The binder covers a patch built largely from β-strands, with a helix along one side and a loop on the other. The target is a nuclear transport factor 2 family protein from Hymenobacter, possibly just one domain of it, and the binder is a nanobody. Every structure and outcome here is a model's prediction, untested by experiment.

Target sequence: MSTSYAFDTRQLVKQYLHALMARDVPALLACFADTVDWDIPGAQELAPWLGPRRTRNEIEEFYAQLFQQTEPVTAQLDYLLVDGPVAVVTGSFSTIMTRTGRLFSSRLCMQIVFEADKITHYRLLEDTLALARALEARPATSDRLEM

Starting nanobody: EVQLQASGGGLVQAGGSLRLSCAASGRTFSDYLMAWFRQAPGKEREFVTAISGDGRTRSYTDSVKGRFTISRDNAKNTVYLEMNSLKPEDTAVYYCATHRQYWTDDGLLPLELGYWGQGTQVTVSS

This is the structural model for those sequences.
């Protein structure tokens, strides 16, 4: 909670979200510092793009996998809350998991901290059980003979 | 301005088939995902199926997989839903939808299904 922070956190987050929705990898990477305290928790054995990352190259690999593994259907921002260099984004989304053809729908909470105009801390919380179920090879109704 | 016209609904007996169409006007749709949703009386609108703009990625909700097939004809800006082995629980109004990409300086709506057809009623009797 630094009162000396001189950058417009809201505009920086909007720039990041615009790059994310455009799937613009160079613009996305430009938002991050060289080293980032990054974590998106979840079942890494099913979704290897999840988990901690640190360097800009590791973040690039995350977006490459994310964009290969997902086809977005919806994304809605509910709130963007800002306190100095800290932002919290809440909302919801749905995406097709390309490996299984299943729709993954989740609420999200994204926590971002800036130093100057670069992201140095990144957390995205989502429904990890829903994601794991969307990535399983066996749909809930696949063994039923009534189909 | 994008407009979606859904058609092809009707009354069929259980086990029957229907083919729904969703014709789009206003823009070339080869870059845009198209989706079908349905809403039964007293229930929330639910996802049924979607097809990516190039047609290479398709998604189906579990209850329709194997019975419904989505396809698209981008030259006609039309998406089709072949519905086979219909069940009474498939009874609903079926809506097609596509993305409306819209940015404001507020950053509030980064991706939504902002264009919807009026819907077409499918009724499956036992």

Numbering runs sequentially along each chain, without an antibody scheme. Of the nanobody's binding loops, CDR3 lies along the target's strand from Val73 to Leu77 and reaches Met21 on the helix. CDR1 also touches Val73, while CDR2 and the framework meet the target's Glu71, Ile96 and Gly101 to Leu103. Each trial alters the current lead, the best design so far, which is initially the starting nanobody.

Trial 1 changes leucine 33 to methionine in CDR1, and computed binding goes down sharply. Leucine rests against the target's Val73, whereas with methionine the model cannot place the binder reliably. A longer, more flexible side chain may fit poorly here, but there are no trustworthy new contacts to confirm that.

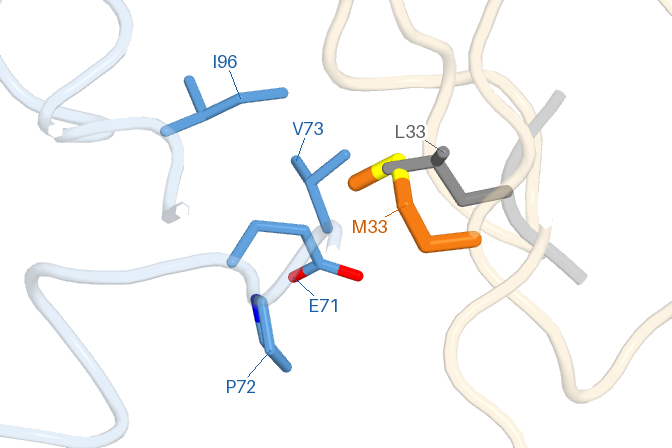
Leucine 33 to methionine near the target's Glu71, Pro72, Val73 and Ile96, with the old side chain gray, the new one orange and target residues blue. Each close-up shows one of several predicted models, with close polar atoms joined by dashes; the text goes by what most predictions agree on, which may be fewer bonds.

Trial 2 changes serine 59 to glycine in CDR2, and the modelled interaction gets much stronger. Serine sits against the target's Ile96 and Gly101 and hydrogen-bonds to the Gly101 backbone, while glycine only grazes the two. Since giving up contacts helps, one inference is that having no side chain lets the surrounding binder settle more comfortably against the target. Gly59 joins the current lead.

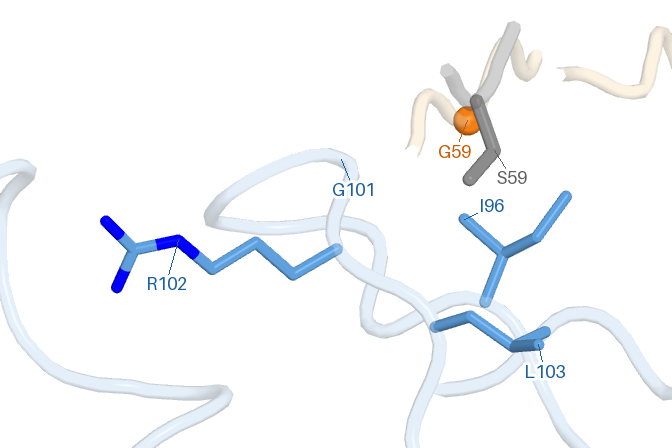
Serine 59 to glycine, with the target's Ile96, Gly101, Arg102 and Leu103.

Trial 3 changes proline 110 to asparagine in CDR3, which is predicted to improve binding. Proline hardly reaches the target's Ala75, but asparagine lies against Gln76. The neighbors shift too: the binder's Leu108 trades the target's Lys14 for Leu80, its Leu109 gains Met21, and its Leu111 loses Pro72 and Val73. Removing proline's rigid ring may let the loop follow the strand more closely. Asn110 is carried forward.

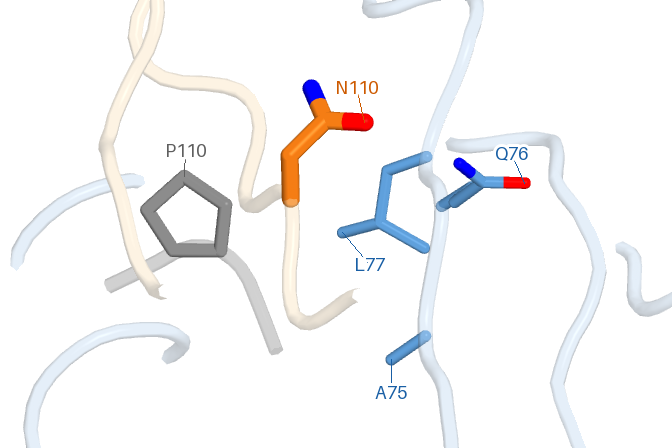
Proline 110 to asparagine, with the target's Ala75, Gln76 and Leu77.

Trial 4 changes histidine 99 to asparagine in CDR3, and predicted affinity is about the same. Both side chains hydrogen-bond to the backbone of the target's Val73, so the smaller amide seems able to do the ring's job. The binder's Leu111 picks up the target's Pro72, Val73 and Thr74, to no evident benefit. The current lead keeps histidine.

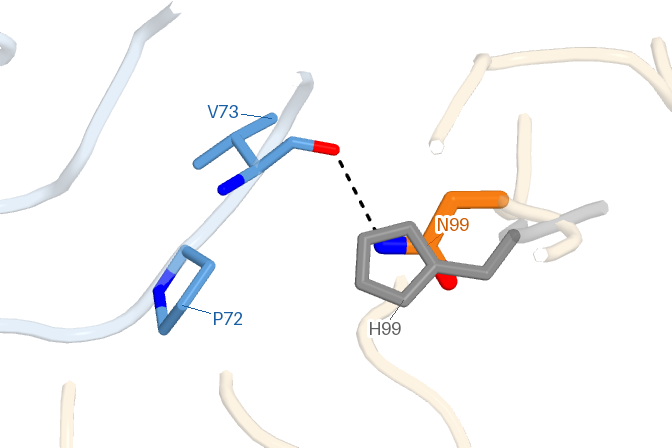
Histidine 99 to asparagine, with the target's Pro72 and Val73.

Trial 5 changes leucine 113 to serine in CDR3, and the result is expected to be a far weaker binder. Leucine covers the target's Val73 and Thr74, which serine scarcely reaches. The hydrogen bond from the binder's His99 to the Val73 backbone also disappears, although its Leu111 gains Thr74. A small polar side chain probably leaves this greasy spot poorly covered. Leucine stays.

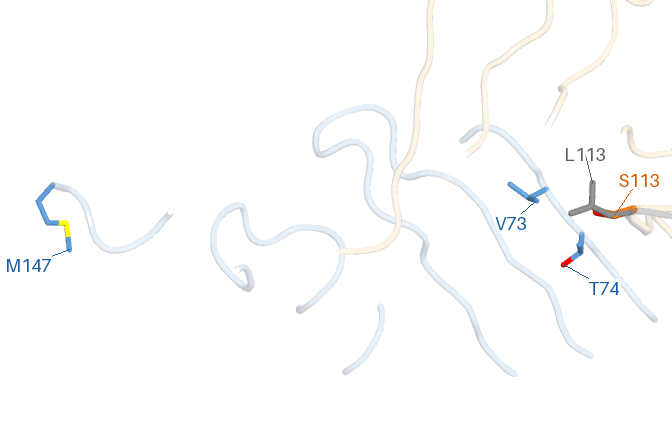
Leucine 113 to serine, with the target's Val73, Thr74 and Met147.

Trial 6 changes glycine 59 to methionine, and predicted affinity is much lower. Where glycine made little contact, methionine presses against the target's Glu71, Ile96 and Thr98. Its CDR3 neighbors gain some packing, but the binder's Leu33 loses the target's Val73, Phe47 loses Leu103, and Thr57 loses Glu71. The bulky side chain appears to act as a wedge, making its own contacts at the expense of others. The edit is dropped.

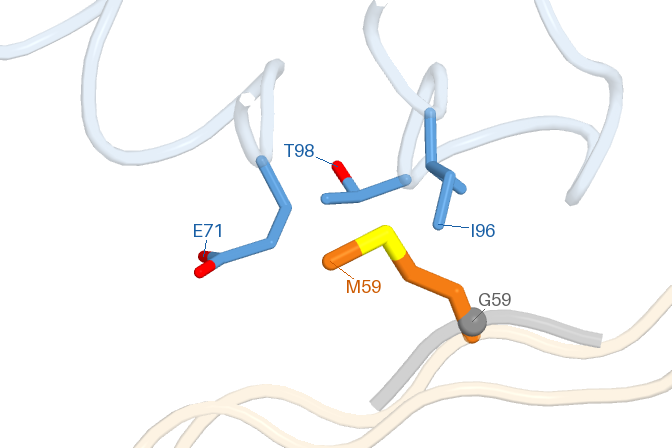
Glycine 59 to methionine, with the old binder laid onto the new pose, beside the target's Glu71, Ile96 and Thr98.

Trial 7 changes arginine 58 to threonine in CDR2, leaving computed binding essentially level. Either residue only brushes the target's Ile96 and Gly101. Neither the length nor the charge of arginine seems to matter much here, and the current lead stands.

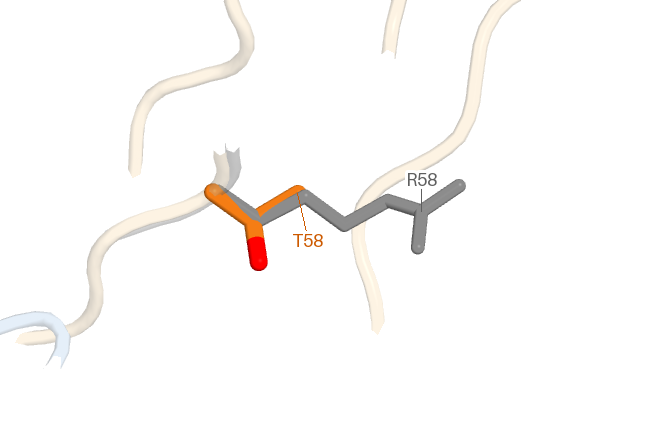
Arginine 58 to threonine, with no target residue close enough to be drawn.

Trial 8 changes leucine 109 to valine in CDR3, and the modelled interaction holds roughly steady. Leucine touches the target's Met21 and Leu77 and forms a backbone-to-backbone hydrogen bond with Leu77. Valine retains only Met21, while the binder's Leu111 gains the target's Pro72. The contacts do not clearly explain why losing Leu77 costs so little. Leucine is retained.

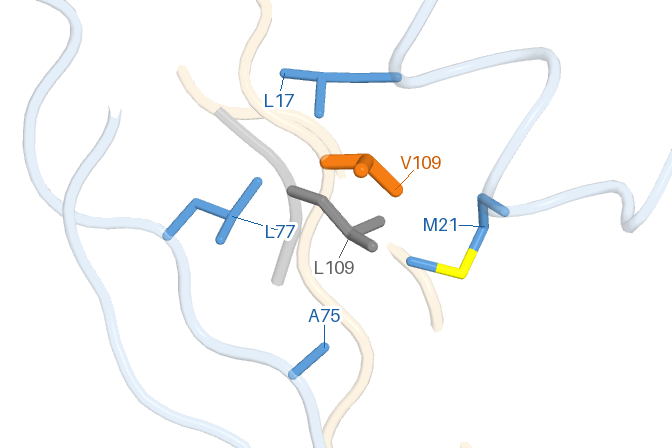
Leucine 109 to valine, with the target's Leu17, Met21, Ala75 and Leu77.

Trial 9 changes asparagine 110 to isoleucine, with no clear effect on predicted affinity. Isoleucine lies against the target's Gln76 just as asparagine does, and the binder's His99 and Leu111 add packing around Pro72 to Thr74 of the target. Since polar and hydrophobic residues fare alike, the gain in trial 3 probably comes from removing proline or reaching Gln76, more than from the amide. Asn110 remains.

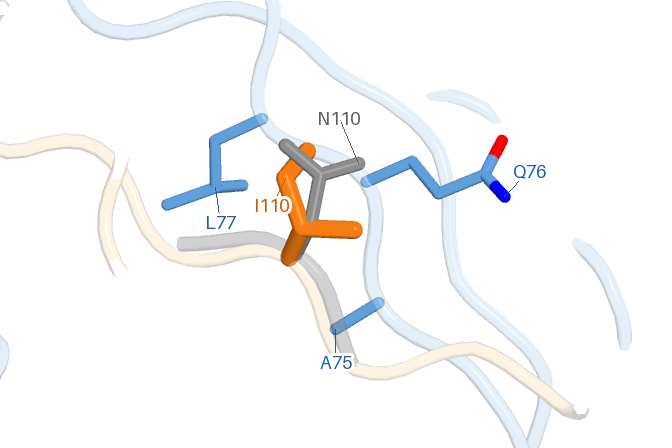
Asparagine 110 to isoleucine, with the target's Ala75, Gln76 and Leu77.

Trial 10 changes leucine 113 to glutamine, which is predicted to impair binding severely. Glutamine offers a hydrogen bond to the backbone of the target's Val73 in place of leucine's packing on Val73 and Thr74. The binder's Leu33 also slips from Val73 to the target's Glu71. Together with serine, this suggests that the site needs nonpolar bulk, for which a hydrogen bond is a poor substitute. The current lead is unchanged.

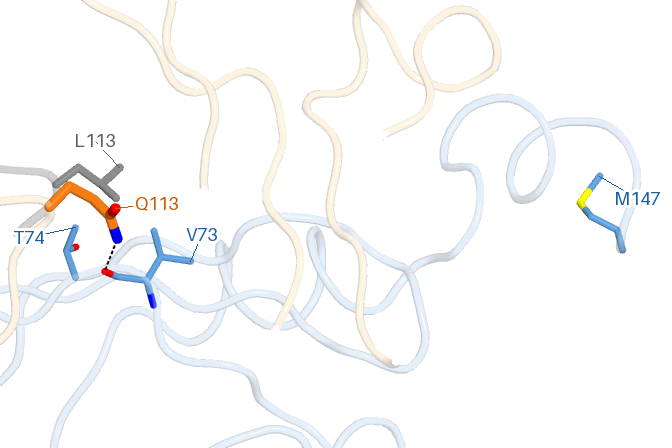
Leucine 113 to glutamine, with the target's Val73, Thr74 and Met147.

Trial 11 changes leucine 108 to isoleucine in CDR3, and the variant is expected to bind about as well. Leucine spans the target's Leu77, Asp78, Tyr79 and Leu80, whereas isoleucine touches just Leu77 and Leu80. Those hydrophobic partners may be the ones that matter. The edit is not kept.

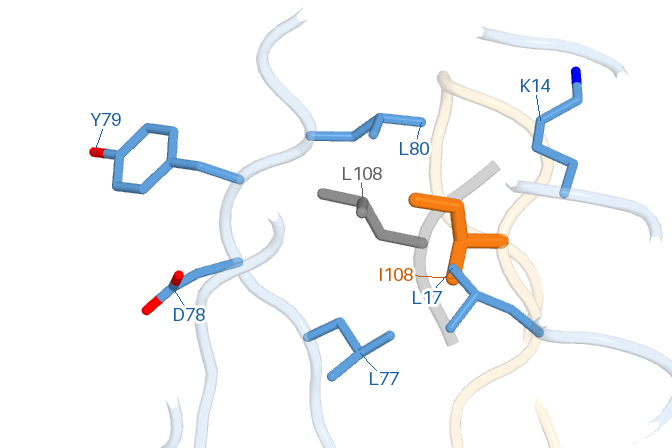
Leucine 108 to isoleucine, with the target's Lys14, Leu17 and Leu77 to Leu80.

Trial 12 changes aspartate 106 to phenylalanine in CDR3, and computed binding hardly moves. Aspartate skims the target's Arg10, Lys14 and Leu80. Phenylalanine lays its ring against Asp78 and Tyr79, and its backbone hydrogen-bonds to Lys14, but the binder's Leu109 loses the target's Met21. Gains and losses may cancel, and aspartate stays.

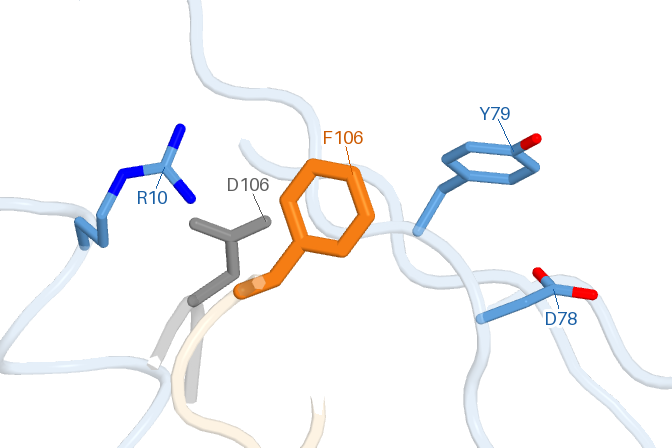
Aspartate 106 to phenylalanine, with the target's Arg10, Asp78 and Tyr79.

Trial 13 changes threonine 57 to glutamine in CDR2, and the modelled interaction gets weaker. Threonine nestles among the target's Glu71, Ile96 and Thr98. Glutamine extends to hydrogen-bond with the target's Phe67 backbone but gives up Ile96, while the binder's Leu111 gains Thr74. The compact, branched threonine probably fills this spot better, and the current lead keeps it.

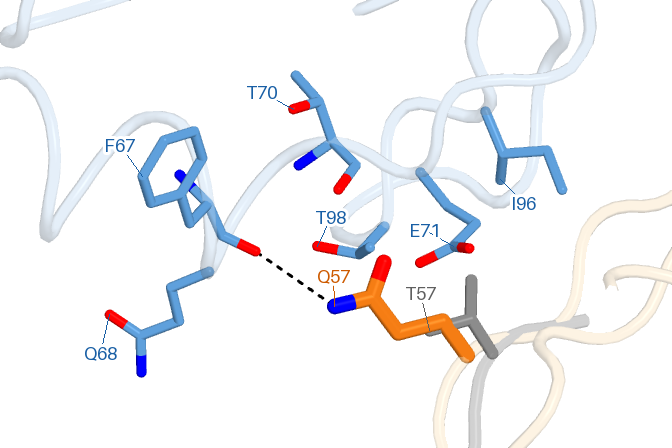
Threonine 57 to glutamine, with the target's Phe67, Glu71, Ile96 and Thr98.

Trial 14 changes tyrosine 32 to asparagine in CDR1 and glycine 59 to serine, and predicted affinity is lower. Neither residue at 32 makes lasting contact with the target. Serine again touches the target's Ile96 and bonds to the Gly101 backbone, and CDR3 gains a little packing. However, the binder's framework loses its hydrogen bonds from Tyr60 and Lys65 to the backbone of the target's Gly101 and Thr100, and the salt bridge from Asp62 to the target's Arg102. Trial 2 makes serine the likelier cause, though the paired edits cannot be separated here. Neither is carried forward.

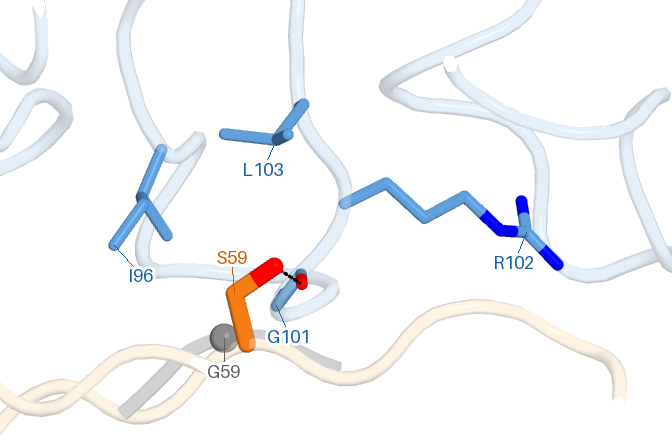
Glycine 59 to serine, with the target's Ile96, Gly101, Arg102 and Leu103.

Trial 15 changes histidine 99 to asparagine and leucine 113 to phenylalanine, and computed binding goes up. Asparagine preserves the hydrogen bond to the target's Val73 backbone, and phenylalanine covers Val73 and Thr74 as leucine did. The binder's Leu109 gains the target's Ala75, and its Leu111 gains Pro72 and Val73. Asn99 alone was neutral in trial 4, which points to the broader nonpolar face of phenylalanine, though its benefit could depend on having asparagine alongside. Both edits enter the current lead.

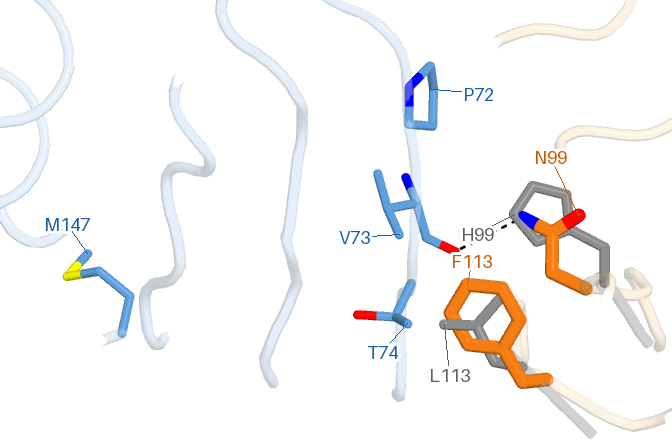
Histidine 99 to asparagine and leucine 113 to phenylalanine, with the target's Pro72, Val73, Thr74 and Met147.

This design is the best overall, carrying Gly59, Asn99, Asn110 and Phe113. Its interface is modelled with confidence, and it is expected to be a much stronger binder than the starting nanobody.

Final nanobody: EVQLQASGGGLVQAGGSLRLSCAASGRTFSDYLMAWFRQAPGKEREFVTAISGDGRTRGYTDSVKGRFTISRDNAKNTVYLEMNSLKPEDTAVYYCATNRQYWTDDGLLNLEFGYWGQGTQVTVSS

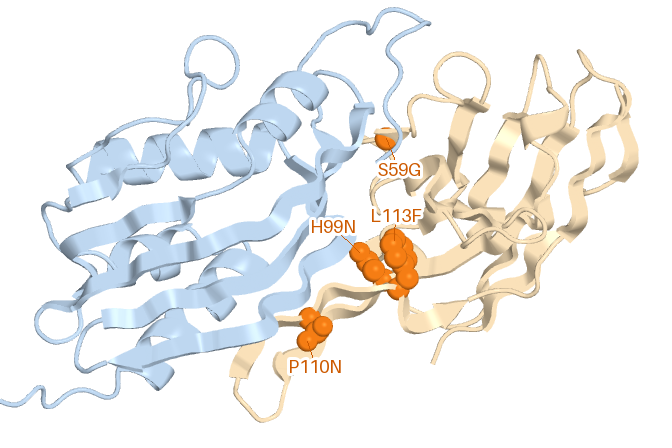
The final complex, with the target pale blue, the binder pale orange and side chains that differ from the start as orange spheres.

For this target, the predictions favor nonpolar cover around its Val73: leucine at binder position 33 and a large hydrophobic residue at 113, best of all phenylalanine paired with Asn99. Position 99 can hydrogen-bond to the Val73 backbone with either asparagine or histidine. Further along, the binder's Leu108, Leu109 and Leu111 line the target's strand, the latter two bonding to its backbone, while Trp103 rests on the helix at Leu17, His18 and Met21. Position 110 does better with asparagine or isoleucine than with proline.

Near the target's Ile96, the predictions favor a compact threonine at binder position 57 and glycine at 59, with the framework's Tyr60, Asp62 and Lys65 engaging the target's Thr100 to Arg102. Binder positions 58, 106, 108 and 109 tolerate the substitutions tried. The choices to avoid are polar residues at 113, serine or methionine at 59, methionine at 33 and glutamine at 57, and more generally any new contact bought by disturbing the packing around it.